Residue changes in a 77-residue minibinder against a cupin-family protein

The target is a quercetin dioxygenase-like cupin family protein from Deinococcaceae.

Target sequence: MRVDRLFDSVHLEPGPGFRVRPFSGEHSTALHFHLEAGAVAAEHAHPHEQLTVILRGELEYVLEGETRVLRAGDAVFVPGNARHGGRALSEVEALEFFTPVREDLMQKLAVAEAVSSSAESSLH

Starting binder sequence: NRIYNIEPLYEIVRNFPDPEALYEMFKKVKEVLEDYGNEEMIEMLEELEELYGSGDYDEFRELFRELLREVFAGDYH

Backbone model:
């Protein structure tokens, strides 16, 4: 049994108020996603299809040029290569699921852990 | 609870105290990237080994920072 405390373990913060932690199986990745109010998840695309489920807060979401406000309990399907992004109207927490595995996100987490743990060992 | 702020990670490499300690960090990163890295990253790992072996520590440090920028580039959602 492989278990991760996805919500409580270390997160990557690529920009202010934007935090993520990925967890992958053999064919999919689950991502814990957190935005502080006013934070922006910049519009982008990736080949992976995506399901986003809003757990709390209000997220102004753009998918292929269509804008909607998503709230707790809302789910959205993002086809592969579709442009998408969002802006937090409040503090937002969400789960995202990708197929196939987001190896790029797993690489970022593992390298960040390696760099951080080495720095800590050197400083004691 | 813990957060890895990505920008400070580049400064860790820039300011890391000595070449031998930095090389130990590089070896841990290399182990990760051998499992996950693309062809370009693998080529950079090879060049980094050569630079360190030659005593070219300033170039080693700069290329290692560039490797980390390649790793952390792109999207997070």
């Amino acid at each position: 049994m492989r278990v991760d405390r996805l919500f409580d373990s270390v997160h990557l913060e690529p920009g202010p108020g934007f935090r993520v932690r990925p967890f992958s199986g053999e064919h999919s990745t689950a991502l814990h996603f957190h935005l502080e109010a006013g934070a922006v998840a910049a519009e982008h695309a990736h080949p992976h299809e995506q399901l986003t489920v809003i757990l709390r807060g209000e997220l102004e979401y753009v998918l292929e040029g269509e804008t909607r406000v998503l709230r707790a309990g809302d789910a959205v399907f993002v086809p592969g290569n579709a442009r998408h992004g969002g802006r937090a109207l409040s503090e937002v927490e969400a789960l995202e699921f990708f197929t196939p595995v987001r190896e790029d996100l797993m690489q970022k987490l593992a390298v960040a852990e390696a760099v951080s743990s080495s720095a800590e060992s050197s400083l004691h | 609870n813990r957060i890895y702020n990505i920008e400070p990670l580049y400064e860790i490499v820039r300011n890391f105290p000595d070449p031998e300690a930095l090389y130990e960090m590089f070896k841990k990163v290399k182990e990760v990237l051998e499992d996950y890295g693309n062809e370009e990253m693998i080529e950079m790992l090879e060049e980094l080994e050569e630079l360190y072996g030659s005593g070219d520590y300033d170039e080693f440090r700069e290329l290692f920072r560039e490797l980390l920028r390649e790793v952390f580039a792109g999207d997070y959602h």

The structures described here are computed models, and the statements about binding are likewise predictions with no laboratory affinity measurement behind them.

The first candidate combines R2W + Y4L + V71L + D75P. In the parent, R2 lies in the N-terminal loop, where it rests on target V10, shares a backbone hydrogen bond with target H11 and forms a salt bridge with target E120. Y4, on the short strand, covers target V10, L12, A112, E113 and S116. V71, on the last helix, sits against target Q107 and V111, and D75, in the C-terminal loop, pairs with target R102. Against the parent, this candidate is predicted to lose on binding, and the parent stands. W2 reaches target S9 and V10 without the salt bridge, L4 no longer meets target L12, L71 keeps target V111 but not Q107, and P75 touches target H44 and H46. The smaller, non-aromatic side chain at position 4 may contribute, but the four changes cannot be separated.

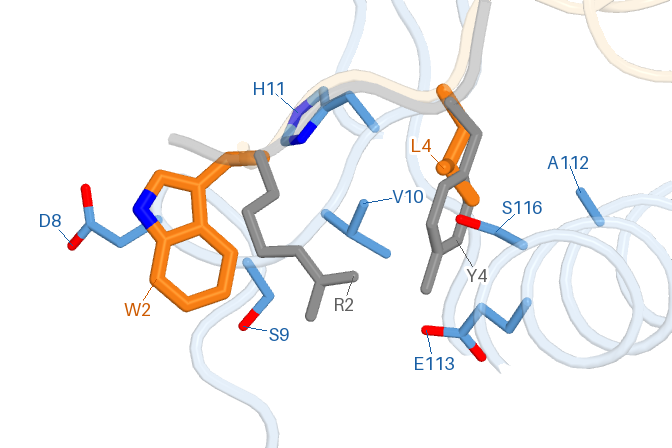
Close-up of Y4L and R2W, with the old side chains in gray, the new ones in orange and target residues D8, S9, V10, H11, A112, E113 and S116 in blue. These views use one predicted model apiece and draw its polar contacts as dashes; the text goes by what most predictions agree on, which may be fewer bonds.

The next candidate carries F16Q + F72R. F16 sits in a loop against target A119 and S122, while F72, on the last helix, covers target K108, V111 and A112. The predicted consequence is strongly weakened binding, so neither change is kept. Q16 has no lasting contact with the target, and R72 only grazes target K108. The likely reason is that polar and charged chains replace two apolar rings on a largely apolar surface, although the pair does not show how the loss divides between them.

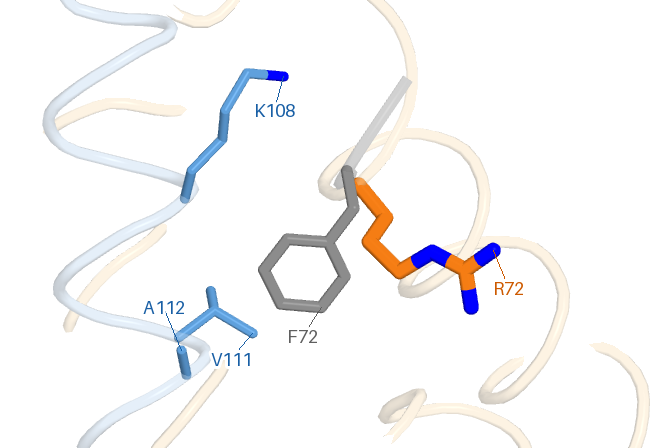
Close-up of F72R beside target residues K108, V111 and A112.

R2F + L33N + F72D come next. R2 has the salt bridge and backbone bond already described, L33 on the second helix lies against target Q107 and V111, and F72 again covers target K108, V111 and A112. The modelled interaction between the target and this variant suffers badly, and the parent is unchanged. F2 makes only slight contact with target V10 and H11. N33 gains a hydrogen bond to target Q107 but leaves target V111, and D72 keeps only a backbone hydrogen bond to target K108. Lost apolar contact at positions 33 and 72 is a reasonable explanation, with the share of each unknown.

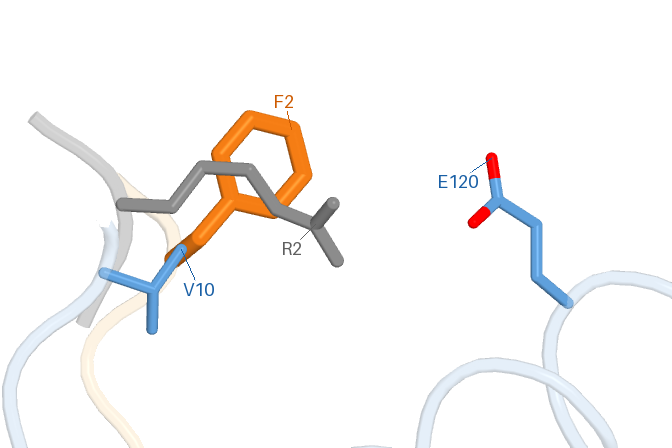
Close-up of R2F with target residues V10 and E120.

The following candidate makes gentler substitutions: L68I + F72Y + Y76F. L68, on the last helix, touches target V115, F72 covers target K108, V111 and A112, and Y76, near the C-terminus, fills a patch formed by target L12, P14, F18, V20, L105 and K108. It seems that this variant binds the target far less strongly than the parent, as predicted, and it is set aside. Y72 gains side-chain hydrogen bonds to the backbone of target K108 and A112, F76 keeps target L12, P14, F18 and K108, and I68 has only light contact with target V111 and V115. These contacts do not account for so large a drop.

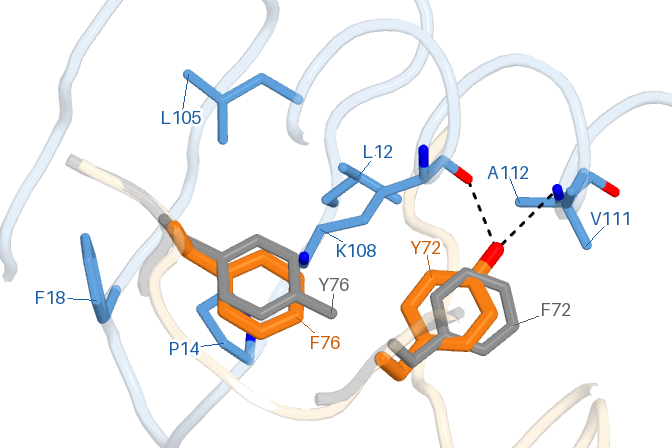
Close-up of Y76F and F72Y with target residues L12, P14, F18, L105, K108, V111 and A112.

I3V + Y36H are changed together next. I3, on the strand, lies against target E13 and R19. Y36, at the second helix, touches target Q107 and also bonds to it through its backbone. When these changes are introduced, the complex with the target is predicted to be tighter, so V3 and H36 pass into the parent. V3 keeps both old contacts and adds target H11, while H36 retains the backbone hydrogen bond but loses the side-chain contact. The shifts are small and point in opposite directions, so they do not explain the gain.

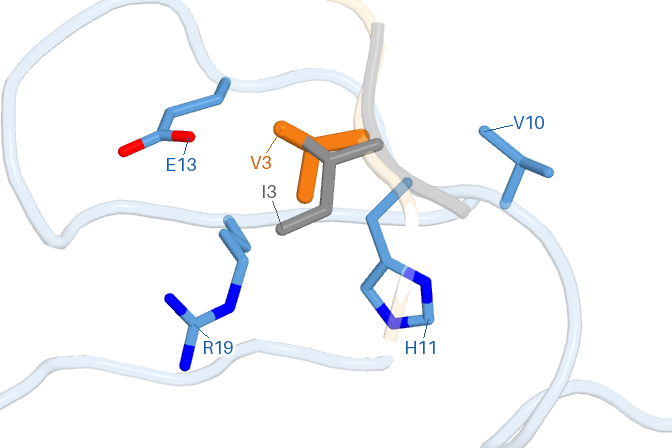
Close-up of I3V with target residues V10, H11, E13 and R19.

Y4A + F72Q are tried on this new parent. Y4 now touches target V10, L12, L109, A112, E113 and S116, with backbone hydrogen bonds to target H11 and E13, and F72 covers target K108, V111 and A112. Against the parent, the pair is predicted to lose heavily on binding, and both aromatic residues stay. A4 keeps only a backbone bond to target H11, and Q72 hardly reaches target K108. Binder N5 gains a hydrogen bond to target E13, which evidently does not compensate in the model. Removing two large apolar surfaces at once is the probable cause.

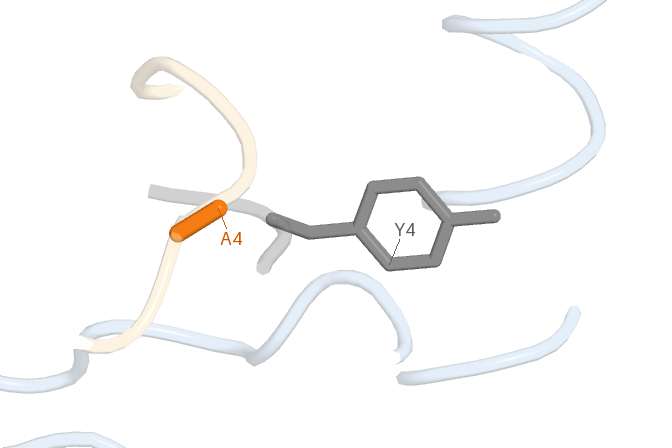
Close-up of Y4A, with the old binder laid onto the new pose and no target residue close enough to be drawn.

The next candidate has R2F + V32N + Y76H. R2 now offers only its backbone bond to target H11. V32, on the second helix, sits against target A110 and V111, and Y76 covers target L12, P14, F18, V20 and K108. The predicted consequence is much weaker binding, and the parent remains as it was. F2 keeps the backbone bond, N32 loses target V111, and H76 loses target L12 and V20. The added polarity at positions 32 and 76 probably suits these apolar neighbors poorly, though neither change is isolated.

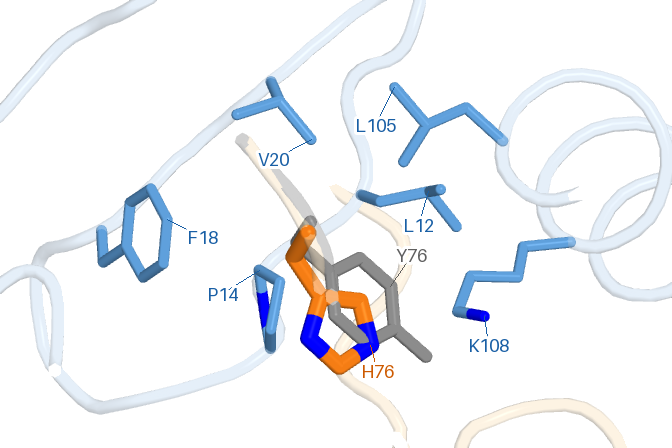
Close-up of Y76H with target residues L12, P14, F18, V20, L105 and K108.

R2S + V3A + Y4F + M25S follow. R2 contributes its backbone bond to target H11, V3 lies against target H11, E13 and R19, Y4 keeps its broad contact, and M25, on the second helix, rests on target V115, S118 and A119. The modelled interaction between the target and this variant suffers, and none of the four is adopted. F4 preserves every contact of Y4, and S2 keeps the backbone bond. A3 and S25, however, make only marginal contact with the target, so the loss of side-chain bulk at positions 3 and 25 is the likelier cause.

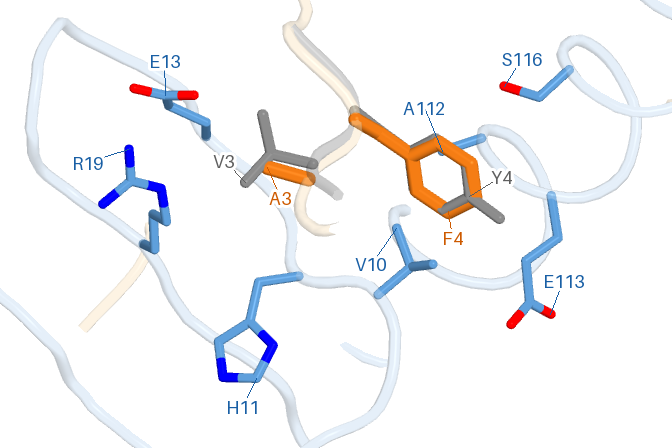
Close-up of Y4F and V3A with target residues V10, H11, E13, R19, A112, E113 and S116.

V29T + D75E form the next candidate. V29, on the second helix, sits against target V111. D75 touches target H44, bonds to it through its side chain, and bonds to target R102 through its backbone. It seems that this variant binds the target about as strongly as the parent, by prediction, and the parent is kept. T29 still lies against target V111, and E75 still touches target H44 although both hydrogen bonds are gone. Threonine is close to valine in size and glutamate keeps the negative charge, which may be why so little changes.

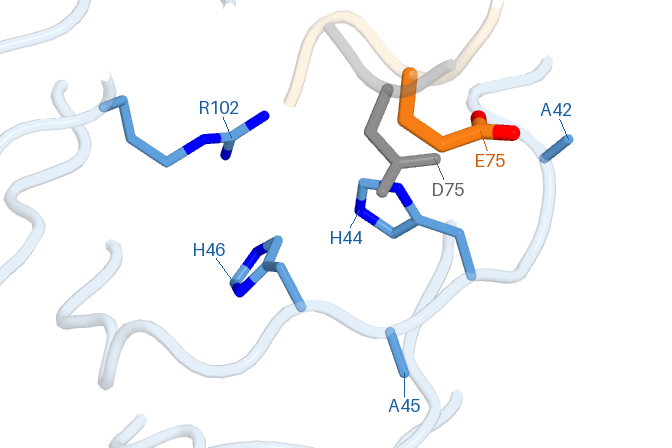
Close-up of D75E with target residues A42, H44, A45, H46 and R102.

Y4Q + M25N + V32L + Y76M come together next. Y4 and Y76 are the two broad aromatic contacts near opposite ends of the binder, M25 rests on target V115, S118 and A119, and V32 lies against target A110 and V111. When these changes are introduced, the complex with the target is predicted to be far weaker, and the parent stands. Q4 retains only a slight touch on target D8, and M76 loses target F18 and V20. L32 keeps its contacts, and N25 gains hydrogen bonds to target S118 and to the backbone of target A114 and V115. Losing the aromatic contact at position 4 is a likely contributor that the new polar bonds do not offset.

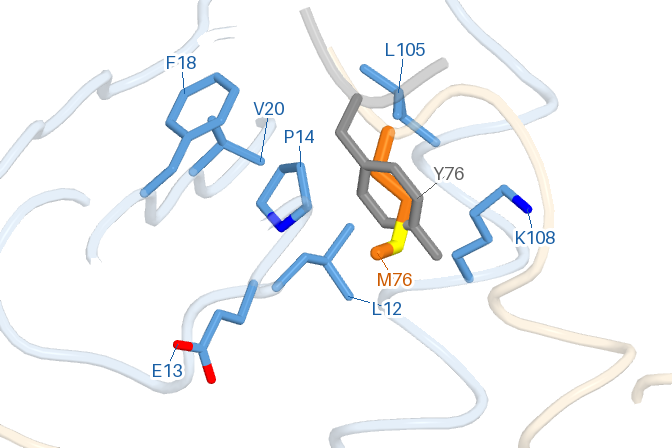
Close-up of Y76M with target residues L12, E13, P14, F18, V20, L105 and K108.

The next candidate alters both ends of the chain with N1S + D75P + H77S. N1 bonds to the backbone of target F7. D75 has the contacts with target H44 and R102 given above. H77, the last residue, touches target F18, F33, A41 and H44, with side-chain bonds to target H44 and the backbone of A42 and backbone bonds to target H44, H46 and R102. Against the parent, the trio is predicted to win on binding, so S1, P75 and S77 are carried forward. S1 makes no lasting contact. P75 touches target H44 and H46 and keeps the backbone bond to target R102, while S77 keeps all three backbone bonds and target F33. Since contacts are mostly lost, they do not explain the improvement.

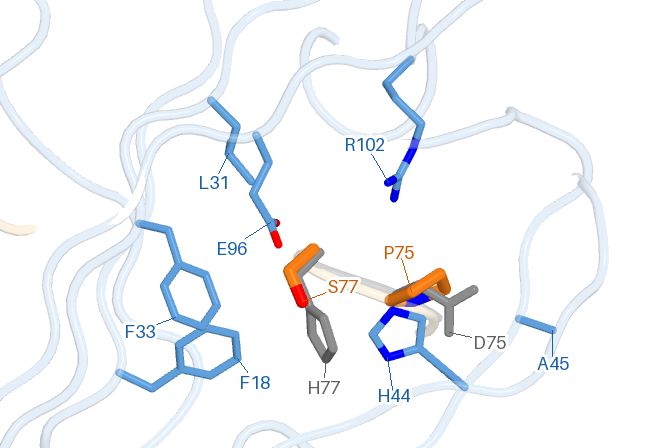
Close-up of H77S and D75P with target residues F18, L31, F33, H44, A45, E96 and R102.

Y4R + M25S + V29A + S77N are tested next. Y4 keeps its broad contact and now also bonds to target E113, M25 touches target V115 and S118, V29 touches target V111, and S77 has the contacts just described. The predicted consequence is much weaker binding, and the parent is retained. R4 only skims target V10 and H11, S25 and A29 make faint contact, and N77 trades target F33 for F18 and loses the backbone bond to target H44. Replacing an aromatic ring with a charged chain at position 4, amid apolar neighbors, is probably costly, but the other changes may add to the loss.

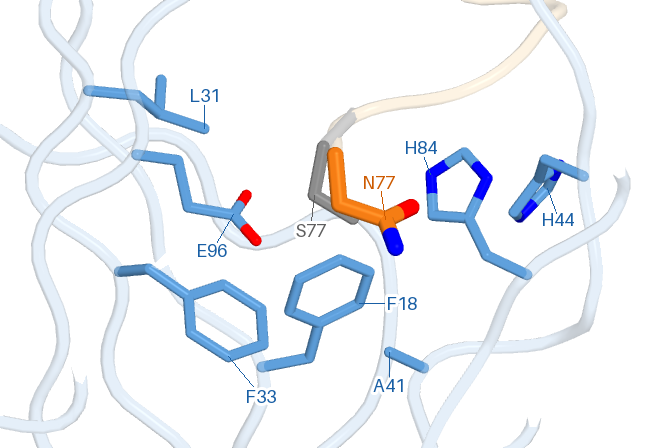
Close-up of S77N with target residues F18, L31, F33, A41, H44, H84 and E96.

F16M + K27Q + Y76W follow. F16 lies against target A119 and S122, K27 on the second helix makes no lasting contact, and Y76 covers target L12, P14, F18, V20 and K108. The modelled interaction between the target and this variant is essentially unaffected, and the parent does not change. M16 touches target A119 and S122 only lightly, Q27 remains without contact, and W76 keeps everything except target V20. Another large aromatic ring at position 76 plausibly preserves most of what tyrosine provides.

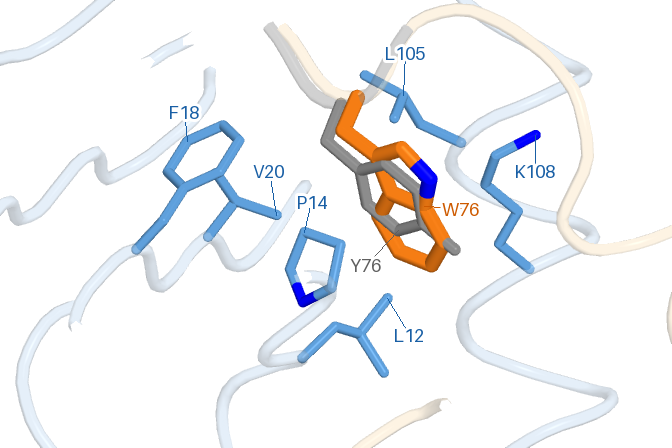
Close-up of Y76W with target residues L12, P14, F18, V20, L105 and K108.

The next candidate contains E7P + L33I + L68A + G74R. E7, on the first helix, has no steady contact, L33 lies against target Q107 and V111, L68 touches target V115, and G74 only brushes target K108. It seems that this variant binds the target far less strongly than the parent, as predicted, so all four are dropped. I33 loses target V111, A68 loses target V115, P7 lightly meets target E13 and P14, and R74 lightly meets target D104 and K108. Reduced apolar contact at positions 33 and 68 fits the result, without showing which change matters most.

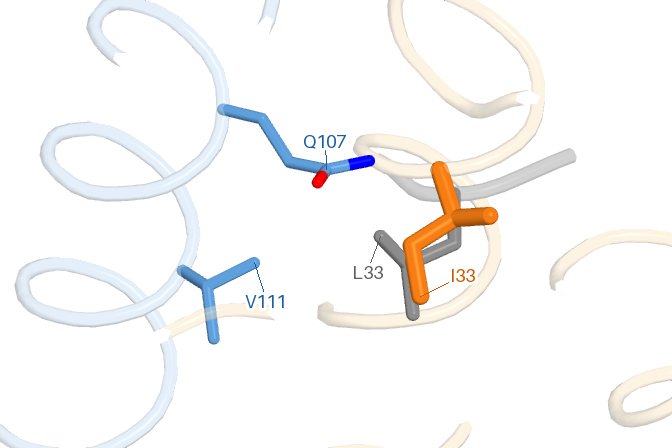
Close-up of L33I with target residues Q107 and V111.

P8G + H36F + M41F + Y76F are introduced together next. P8, on the first helix, makes no steady contact. H36 offers a backbone bond to target Q107, M41 on the third helix only brushes that same residue, and Y76 has its usual patch. When these changes are introduced, the complex with the target is predicted to be tighter, and G8, F36, F41 and F76 join the parent. F36 now lies against target M106, Q107 and A110, F76 keeps every contact of Y76, and positions 8 and 41 are little altered at the interface. The new aromatic contact at position 36 is a plausible source of the gain, though it is not isolated.

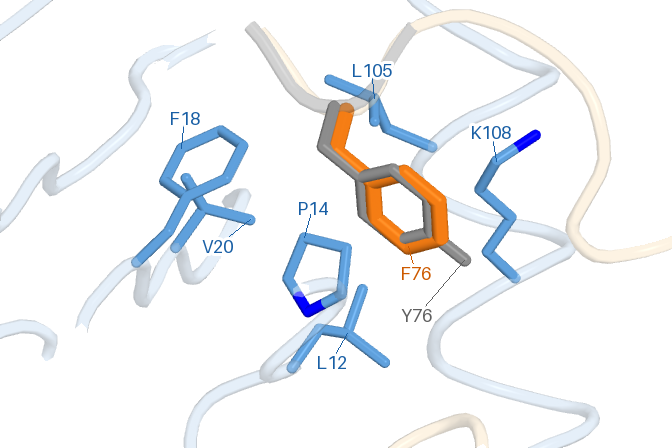
Close-up of Y76F with target residues L12, P14, F18, V20, L105 and K108.

L9K + M25F come next. L9, on the first helix, sits against target A112 and V115, and M25 rests on target V115, S118 and A119. Against the parent, the pair is predicted to lose on binding, and L9 and M25 remain. K9 keeps target V115 and gains a hydrogen bond to target S116, but leaves target A112. F25 keeps target V115 and S118 and leaves A119. A charged lysine in place of an apolar leucine is one likely reason, but the pair leaves the division open.

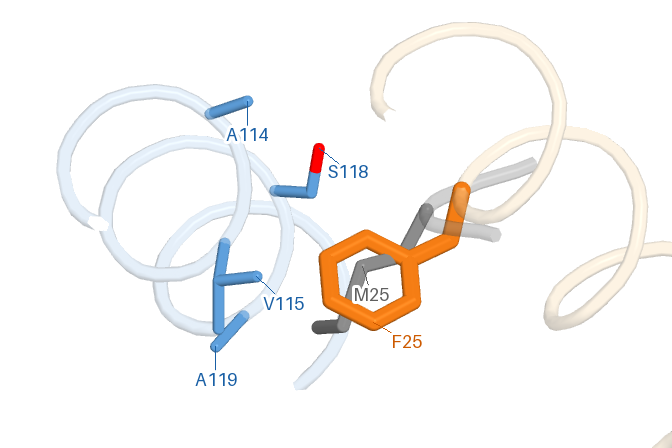
Close-up of M25F with target residues A114, V115, S118 and A119.

Y4F + F16D form the following candidate. Y4 makes its broad contact with target V10, L12, L109, A112, E113 and S116, plus backbone bonds to target H11 and E13, and F16 touches target A119 and S122. The predicted consequence is preserved binding, and the parent is kept. F4 repeats every contact of Y4, whereas D16 only grazes target S122. The aromatic ring, more than the hydroxyl, therefore seems to do the work at position 4.

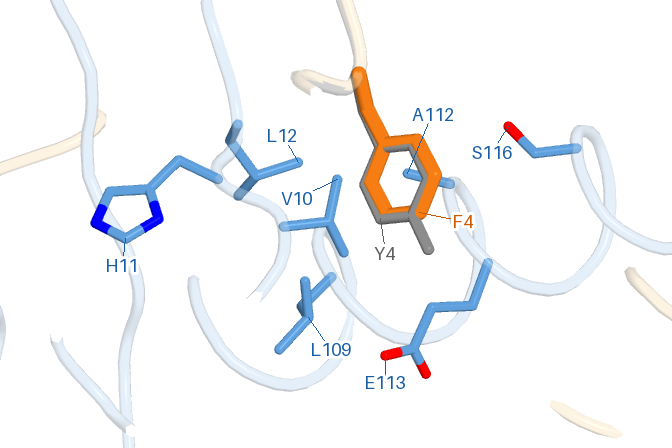
Close-up of Y4F with target residues V10, H11, L12, L109, A112, E113 and S116.

Y4R + K28Y + L68F + A73M are combined next. Y4 is as just described, K28 on the second helix lightly touches target A114 and S118, L68 lies against target V115, and A73 bonds to target K108 through its backbone. The modelled interaction between the target and this variant suffers severely, and the parent stands. R4 keeps target V10 and S116, the backbone bonds and a new hydrogen bond to target S116, but loses target L12, L109 and A112. Y28 touches target A114, F68 adds target V111, and M73 keeps its backbone bond. The lost apolar contact at position 4 is the likeliest reason, although the changes are not separated.

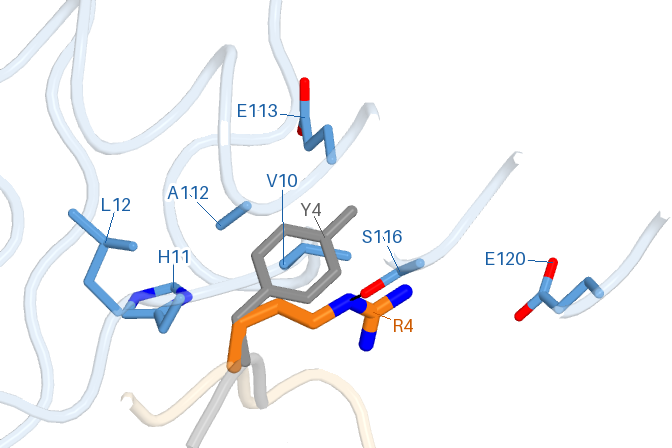
Close-up of Y4R with target residues V10, H11, L12, A112, E113, S116 and E120.

The overall best is the parent that has stood since P8G + H36F + M41F + Y76F. It differs from the starting binder by N1S, I3V, P8G, Y36F, M41F, D75P, Y76F and H77S, and it is predicted to bind far more strongly.

Best binder sequence: SRVYNIEGLYEIVRNFPDPEALYEMFKKVKEVLEDFGNEEFIEMLEELEELYGSGDYDEFRELFRELLREVFAGPFS

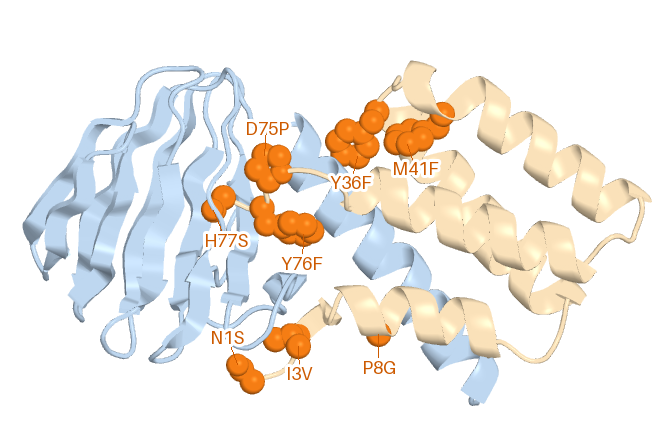
The whole final complex, with the target in pale blue, the binder in pale orange and the side chains that differ from the start as orange spheres.

Taken together, the predictions favor a binder that covers the target's apolar surface with well-filled, apolar side chains. Position 4 wants an aromatic ring against target V10, L12, L109 and A112. Phenylalanine serves about as well as tyrosine there, while every candidate with alanine, leucine, glutamine or arginine loses. Position 76 also favors a large aromatic residue over target L12, P14, F18 and K108: phenylalanine is in the best design and tryptophan accompanies a tie, whereas histidine and methionine appear only in losing combinations. F72 is best left alone, since arginine, aspartate, glutamine and even tyrosine all coincide with large losses, always alongside other changes.

On the helices, the predictions favor keeping L9, M25, V32, L33 and L68 against the apolar stretch around target A110, V111, A112 and V115. Replacements at these positions occur only in losing candidates, though none is tested alone. Position 36 appears to welcome phenylalanine beside target M106, Q107 and A110. Position 16 is more forgiving, with methionine and aspartate both found in ties, and threonine at position 29 is also tolerated. At the C-terminus, P75 and S77 keep backbone hydrogen bonds to the target and belong to the best design, but their individual value is unresolved. What to avoid, above all, is placing charged or small polar side chains where the target offers apolar surface, or expecting one new hydrogen bond to repay the loss of a broad apolar contact.